The target is the Dicer dsRNA-binding fold domain of Dicer-like protein 2 from Phaeosphaeria nodorum.

Target sequence: ASQHLHHFCSILGAGPYIDNRPQFEFTEIRPGVITARVILPLTVDPEVRTACALDTWATEKMAKQDAAFEAYKALYVAGLVNDNLLPARQEADDE

Starting nanobody, numbered sequentially: QLQLVESGGGLVQPGGSLRLSCEASGFISSIYGGGWYRQAPGKQRELVAFIISRGGIDYADSVKGRFTISRDNAKNTVYLQMNSLRPEDTAIYYCAALPIYGYYFRMYWGKGTPVTVSS

Predicted structure:
Amino acid sequence: ASQHLHHFCSILGAGPYIDNRPQFEFTEIRPGVITARVILPLTVDPEVRTACALDTWATEKMAKQDAAFEAYKALYVAGLVNDNLLPARQEADDE
Amino acid sequence: QLQLVESGGGLVQPGGSLRLSCEASGFISSIYGGGWYRQAPGKQRELVAFIISRGGIDYADSVKGRFTISRDNAKNTVYLQMNSLRPEDTAIYYCAALPIYGYYFRMYWGKGTPVTVSS
């Protein structure tokens, strides 16, 4: 999920001042119990730009994957990605 | 601005019950997770219970089966039902909230409500 989200973001925004990588932040609610937030690039609709992990995890890597999957789901539900994890286009030639 | 108001603490006999409430003022949709921590004199603050928006719940081992955390999203309130209280549960109980939005992804803390379990 994280690799797919990173790929999606890398395709967005071609401007010289746009950071097109997702930004992950972590919070440890107690030692060894971690959750995560991901913020997508500013080119993403503000309503779906932010996602949080559904659960807590023992490592940042696992929390990151959870948050990334939640971001992907929100993008998919909003119609901003297709089944191939690419920005949705209204051209049907590739589907 | 996120602010947290605790209520429900006090003095109770061993075996008794208390219900703590924590109401967040501000944006109902802005809270990802919330919970309770406690600190007894001379000890580090420790997690008691934490609930995140979509159902993850974590309890300290020492309170499992006796304490129950719940959340009322409509009221932006987190509750801690404390049953079968013991003297070792005596502490200041702090509400914590983890907002979805904001510059940092970090806990915000209430002022604390004291709980004393004593004969």

Nobody has measured binding here; every structure and outcome we discuss is a computed prediction.

## Variant 1: CDR3

We begin with Ile100Ala/Tyr101Glu/Phe105Tyr. The binder's Ile100 touches target Cys52, its Tyr101 touches target Thr50, and its Phe105 spans target strand residues Glu25 to Thr27 and Thr35 to Arg37.

Of the two, the starting design and this variant, the better predicted binder is the starting design, so we keep it. Tyr105 hydrogen-bonds to the backbone of target Ala36 but loses a backbone bond to target Thr27, and Ala100 falls short of target Cys52. Several small losses may add up.

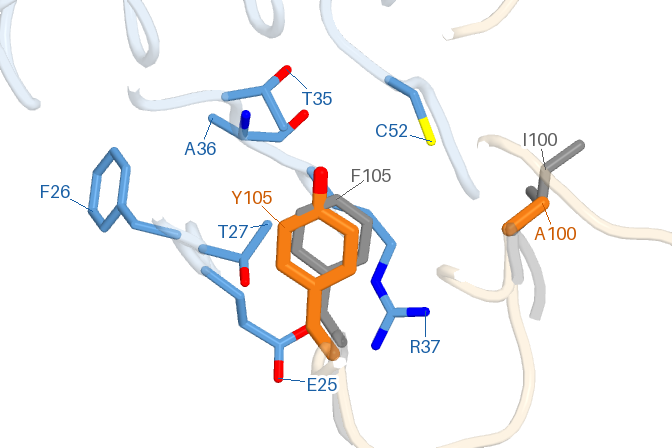
Phe105Tyr and Ile100Ala, with old side chains gray and new ones orange, beside target residues in blue, including Thr27, Ala36 and Cys52. In every panel, a dashed line is a polar contact in that particular model; some don't hold up in repeat predictions, and the text doesn't count them.

## Variant 2: CDR1 and CDR3

Next comes Tyr32Asn/Ile100Ala/Phe105Tyr, which repeats two of those edits. Binder Tyr32 rests against target Thr35, Cys52 and Ala53, hydrogen-bonding to the first and last.

Our model estimates that binding hardly changes, so the start stays. Asn32 touches only target Cys52, while Tyr105 bonds to both target Thr27 and Ala36. Gains and losses may cancel.

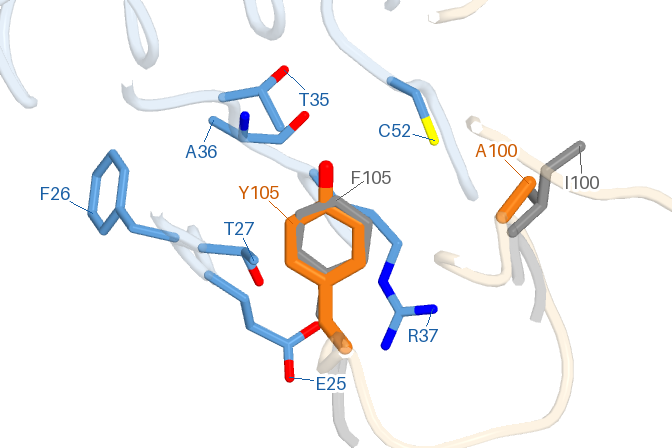
Phe105Tyr and Ile100Ala near target Thr27, Ala36, Arg37 and Cys52.

## Variant 3: all three loops

Now take Tyr32His/Gly56Asn/Phe105Tyr. We know the two aromatic positions; binder Gly56 only grazes target Leu54 and Asp55.

These edits strengthen predicted binding, and all enter the running best. His32 keeps the bond to target Ala53's backbone, Asn56 bonds to target Asp55, and Tyr105 bonds to target Thr27 and Ala36. A polar side chain at 56 plausibly helps, though we cannot separate the edits.

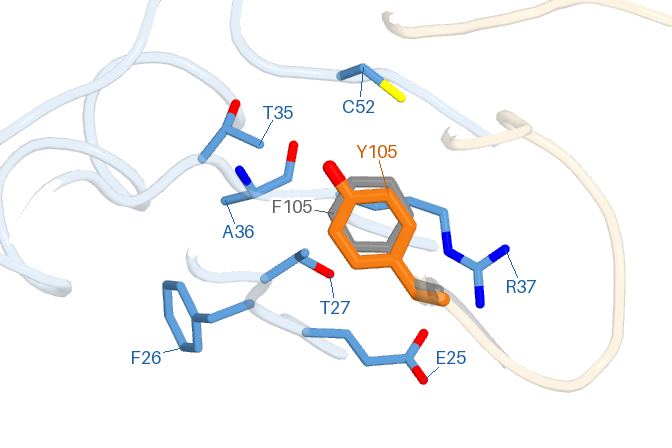
Phe105Tyr against target Glu25 to Thr27 and Thr35 to Arg37.

## Variant 4: CDR2 and CDR3

Consider Ile52Tyr/Ile100Ala/Tyr101Asp. Binder Ile52 sits against target Thr35 and Asp55, while the other two side chains meet target Cys52 and Thr50.

Here is the prediction: binding is down. Tyr52 contacts target Ile29 and Thr56 instead, and hydrogen bonds to target Asp55 and Thr27 disappear. The bulky ring may shift the binder's seating.

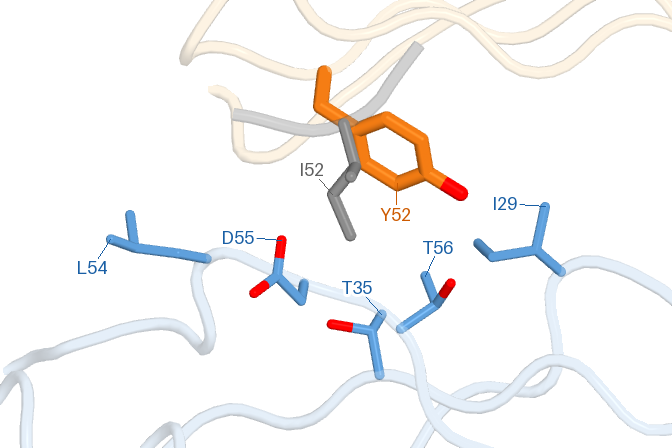
Ile52Tyr among target Ile29, Thr35, Asp55 and Thr56.

## Variant 5: positions 52, 54 and 100

Ile52Leu/Arg54Ser/Ile100Ala revisits both isoleucines, along with binder Arg54, which has no stable partner in the running best.

Between the running best and this variant, the model prefers the variant, and we carry it forward. Leu52 stays against target Asp55, Ser54 bonds to the backbone of target Leu54, and Ala100 keeps its backbone bond to target Arg37. Serine's short hydroxyl side chain probably suits this target loop, although it does not arrive alone.

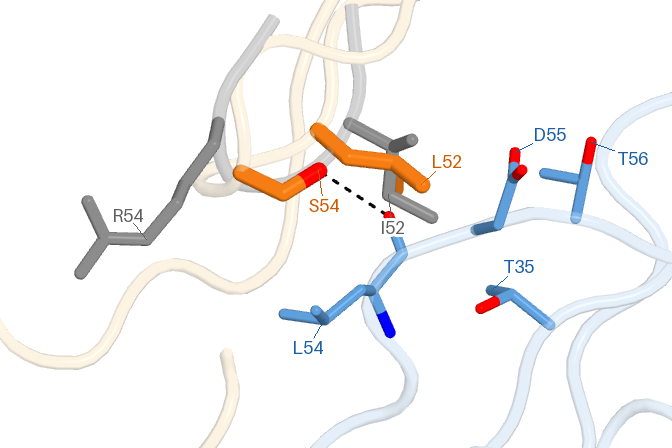
Ile52Leu and Arg54Ser beside target Thr35, Leu54, Asp55 and Thr56.

## Variant 6: position 101

Tyr101Glu, by itself, replaces the ring lying on target Thr50.

We estimate essentially no change in binding and keep the tyrosine. Glu101 still touches target Thr50, suggesting that this contact needs no ring. Binder Tyr105 loses its backbone bond to target Thr27, so that loss alone is unlikely to explain variants 1 and 4.

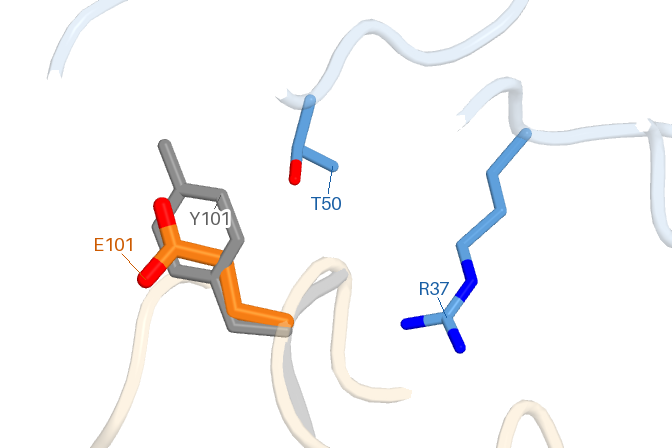
Tyr101Glu near target Arg37 and Thr50.

## Variant 7: positions 101, 104 and 105

In Tyr101Gly/Tyr104Pro/Tyr105Pro, the first tyrosine touches target Thr50, the second brushes target Arg37, and the third covers the two target strands.

The edits weaken modelled binding. Pro105 reaches only target Glu25, and Gly101 leaves target Thr50. Lost packing is a likely cause, and prolines, with their restricted backbones, may also reshape the loop.

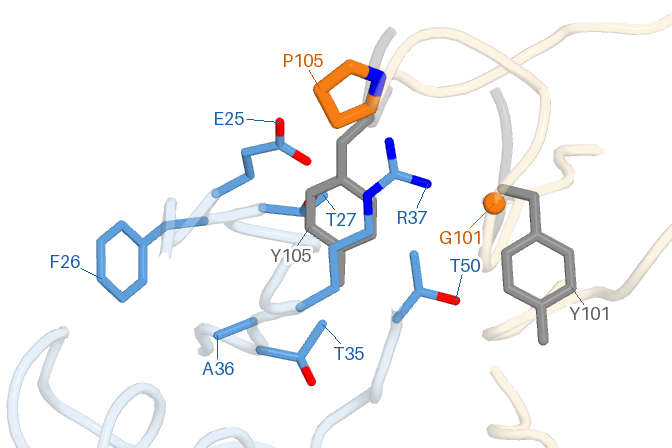
Tyr105Pro and Tyr101Gly with target Glu25, Thr27, Arg37 and Thr50.

## Variant 8: amides in CDR3

What about Ala100Gln/Tyr101Asn/Tyr105Gln? Binder Ala100 offers only its backbone bond to target Arg37, while the tyrosines cover target Thr50 and the strands.

The computed call is that binding is about flat, so the running best stands. Gln105 makes no lasting contact, but Gln100 packs against target Thr50 and Cys52, and both it and Asn101 hydrogen-bond to that threonine. These additions may compensate for the missing ring at 105.

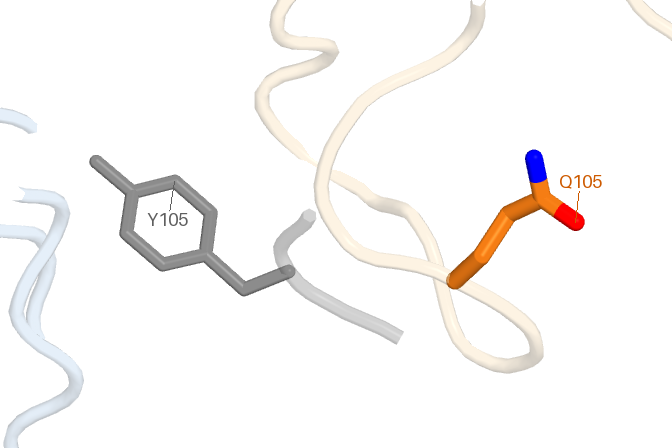
Tyr105Gln, with the old binder overlaid on the new pose and no target residue near enough to draw.

## Variant 9: CDR2

Next is Phe50Asn/Asn56Ile/Asp58Trp. Binder Phe50 and Asp58 both touch target Ile29, and Asp58 forms a salt bridge with target Arg30. Binder Asn56 now bonds to target Leu54's backbone.

Of the two designs, the running best is by far the better predicted binder. Trp58 lies against target Arg30 without pairing its charge, Ile56 loses the hydrogen bond, and Asn50 scarcely reaches target Ile29. Any of these could contribute.

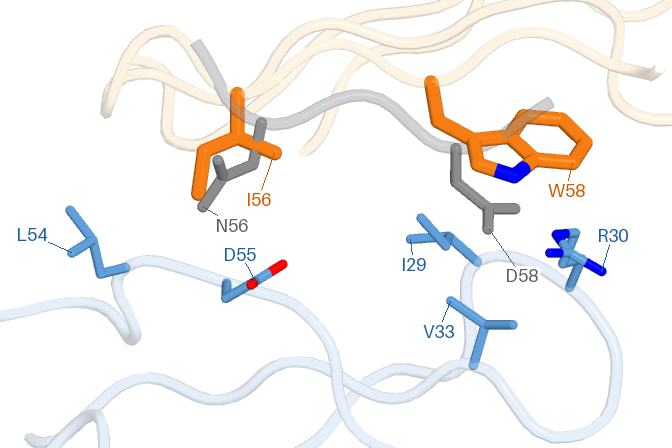
Asn56Ile and Asp58Trp near target Ile29, Arg30, Leu54 and Asp55.

## Variant 10: positions 58, 104 and 105

Asp58Tyr/Tyr104Pro/Tyr105Asp changes the partner of target Arg30, a glancing contact with target Arg37, and the ring across the strands.

Our model estimates that these edits diminish binding. Tyr58 hydrogen-bonds to target Arg30 in place of the salt bridge, while neither Pro104 nor Asp105 holds the target. Giving up both charge pairing and ring packing probably costs too much.

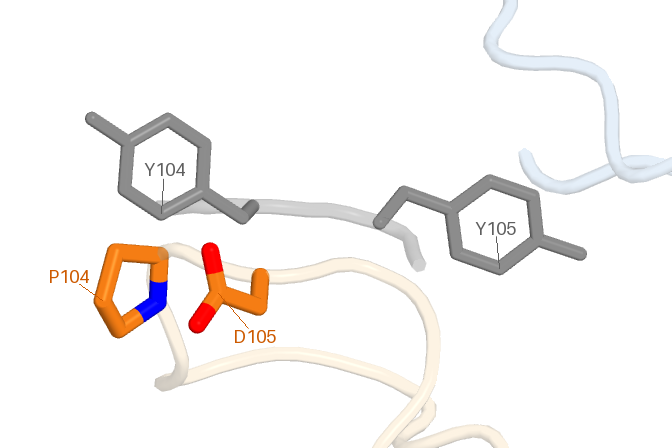
Tyr105Asp and Tyr104Pro, with the old binder superimposed on the new pose and no target residue close enough to show.

## Variant 11: position 56

Asn56Ser shortens a side chain that touches target Asp55 and bonds to target Leu54's backbone.

The edit slightly strengthens predicted binding and joins the running best. Ser56 hydrogen-bonds to target Asp55 instead. Here we can credit one edit, perhaps because a compact hydroxyl fits well beside the aspartate.

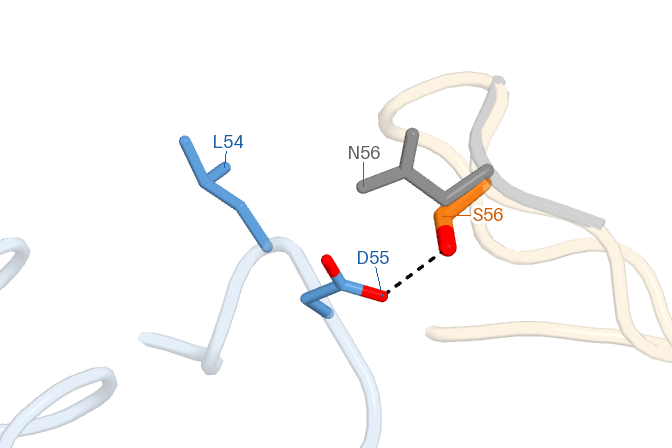
Asn56Ser beside target Leu54 and Asp55.

## Variant 12: positions 32, 55 and 58

Now consider His32Asn/Gly55Arg/Asp58Glu. Binder His32 meets target Thr35, Cys52 and Ala53, Gly55 has no regular partner, and Asp58 pairs with target Arg30.

Here is the model's call: binding is sharply down. Glu58 keeps the salt bridge, Arg55 finds no partner, and Asn32 retains only target Cys52. Binder Ser54 also leaves target Leu54, so a looser hold on that loop may contribute.

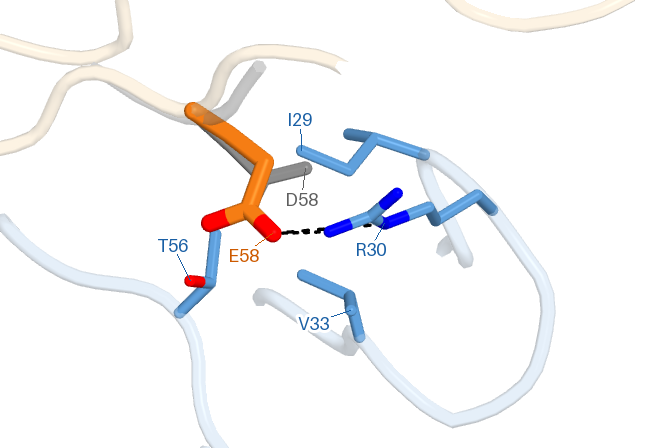
Asp58Glu among target Ile29, Arg30, Val33 and Thr56.

## Variant 13: CDR1 and CDR2

His32Phe/Ser54Val/Ser56Asn replaces residues that hydrogen-bond to target Ala53, Leu54 and Asp55, respectively.

Set against this variant, the running best is expected to bind far better. Asn56 bonds to target Leu54 and Asp55, but Phe32 and Val54 only pack. Their nonpolar side chains may cover target backbone groups without satisfying them.

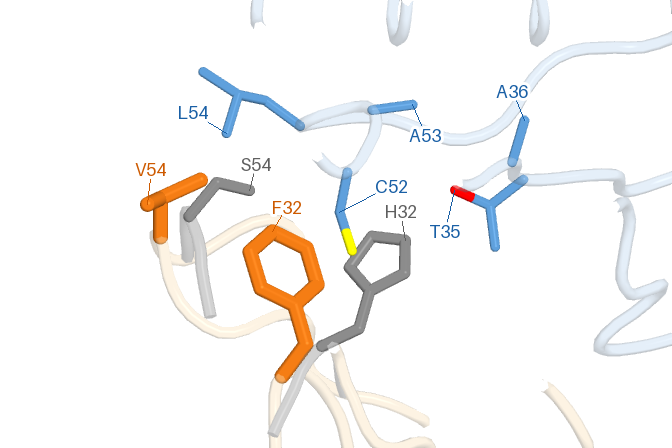
His32Phe and Ser54Val near target Thr35, Cys52, Ala53 and Leu54.

## Variant 14: positions 54, 58 and 101

With Ser54Asp/Asp58Glu/Tyr101Ser, we change the partners of target Leu54, Arg30 and Thr50.

We estimate greatly diminished binding. The salt bridge and threonine contact survive, but Asp54 loses the bond to the target backbone and may be repelled by target Asp55. Glu58 also appears in variant 12, though its contacts reveal no clear penalty.

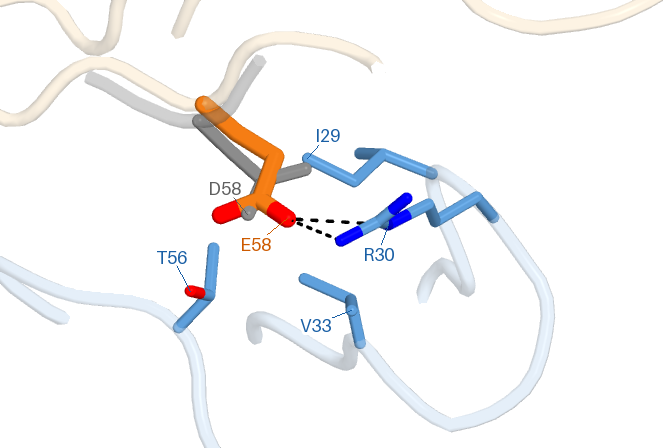
Asp58Glu with target Ile29, Arg30, Val33 and Thr56.

## Variant 15: positions 32, 54 and 56

His32Asn/Ser54Gly/Ser56Asn returns to the residues that bond to target Ala53, Leu54 and Asp55.

These edits weaken computed binding. Asn56 still bonds to target Asp55, but Asn32 touches only target Cys52, and Gly54 just skims target Leu54. Again, losing bonds to the target backbone is a plausible reason.

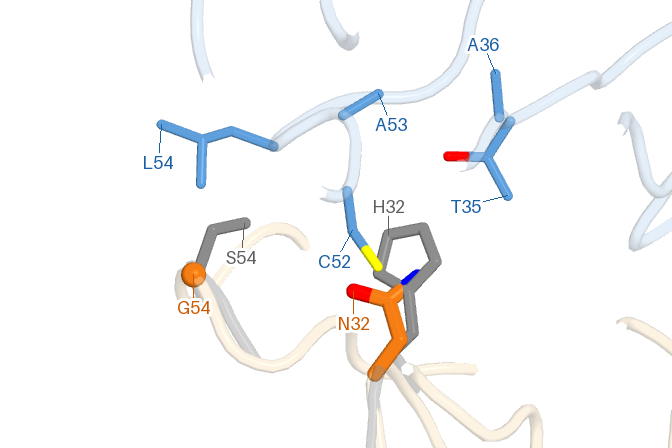
His32Asn and Ser54Gly beside target Thr35, Cys52, Ala53 and Leu54.

## What this target wants

The best design overall is variant 11, carrying Tyr32His/Ile52Leu/Arg54Ser/Gly56Ser/Ile100Ala/Phe105Tyr. It is predicted to bind far better than the start, with a confidently modelled interface.

Final sequence: QLQLVESGGGLVQPGGSLRLSCEASGFISSIHGGGWYRQAPGKQRELVAFILSSGSIDYADSVKGRFTISRDNAKNTVYLQMNSLRPEDTAIYYCAALPAYGYYYRMYWGKGTPVTVSS

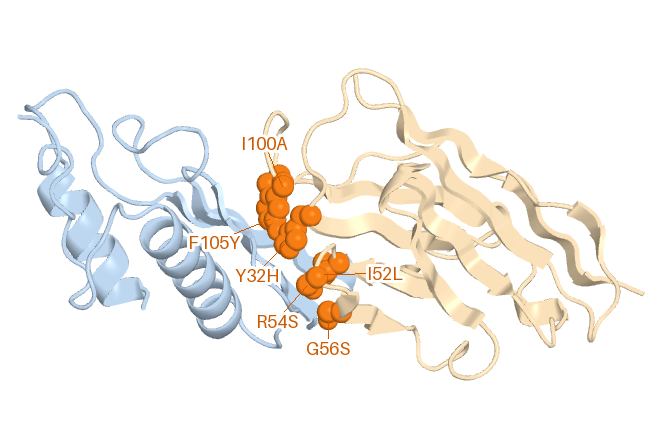
The final complex, with the target pale blue, the binder pale orange and side chains that differ from the start as orange spheres.

Along the target loop from Ala53 to Asp55, the predictions favor hydrogen-bonding side chains: histidine at binder position 32 and serines at 54 and 56, with leucine packing at 52. At target Ile29 and Arg30, they favor the binder's hydrophobic Leu47 and Phe50 beside the salt-bridging Asp58. Every variant replacing that aspartate fares worse, even with glutamate, although each carries other edits.

Across the target strands, the favored design places binder Tyr105, whose loss is tolerated only alongside new contacts from positions 100 and 101. Those two positions seem more permissive: 100 holds target Arg37 through its backbone, and 101 accepts glutamate.

The predictions argue against a bulky ring at binder position 52, phenylalanine at 32, valine, aspartate or glycine at 54, and prolines at 104 and 105. Each of these cautions comes from combined edits, so the blame on any single residue remains an inference.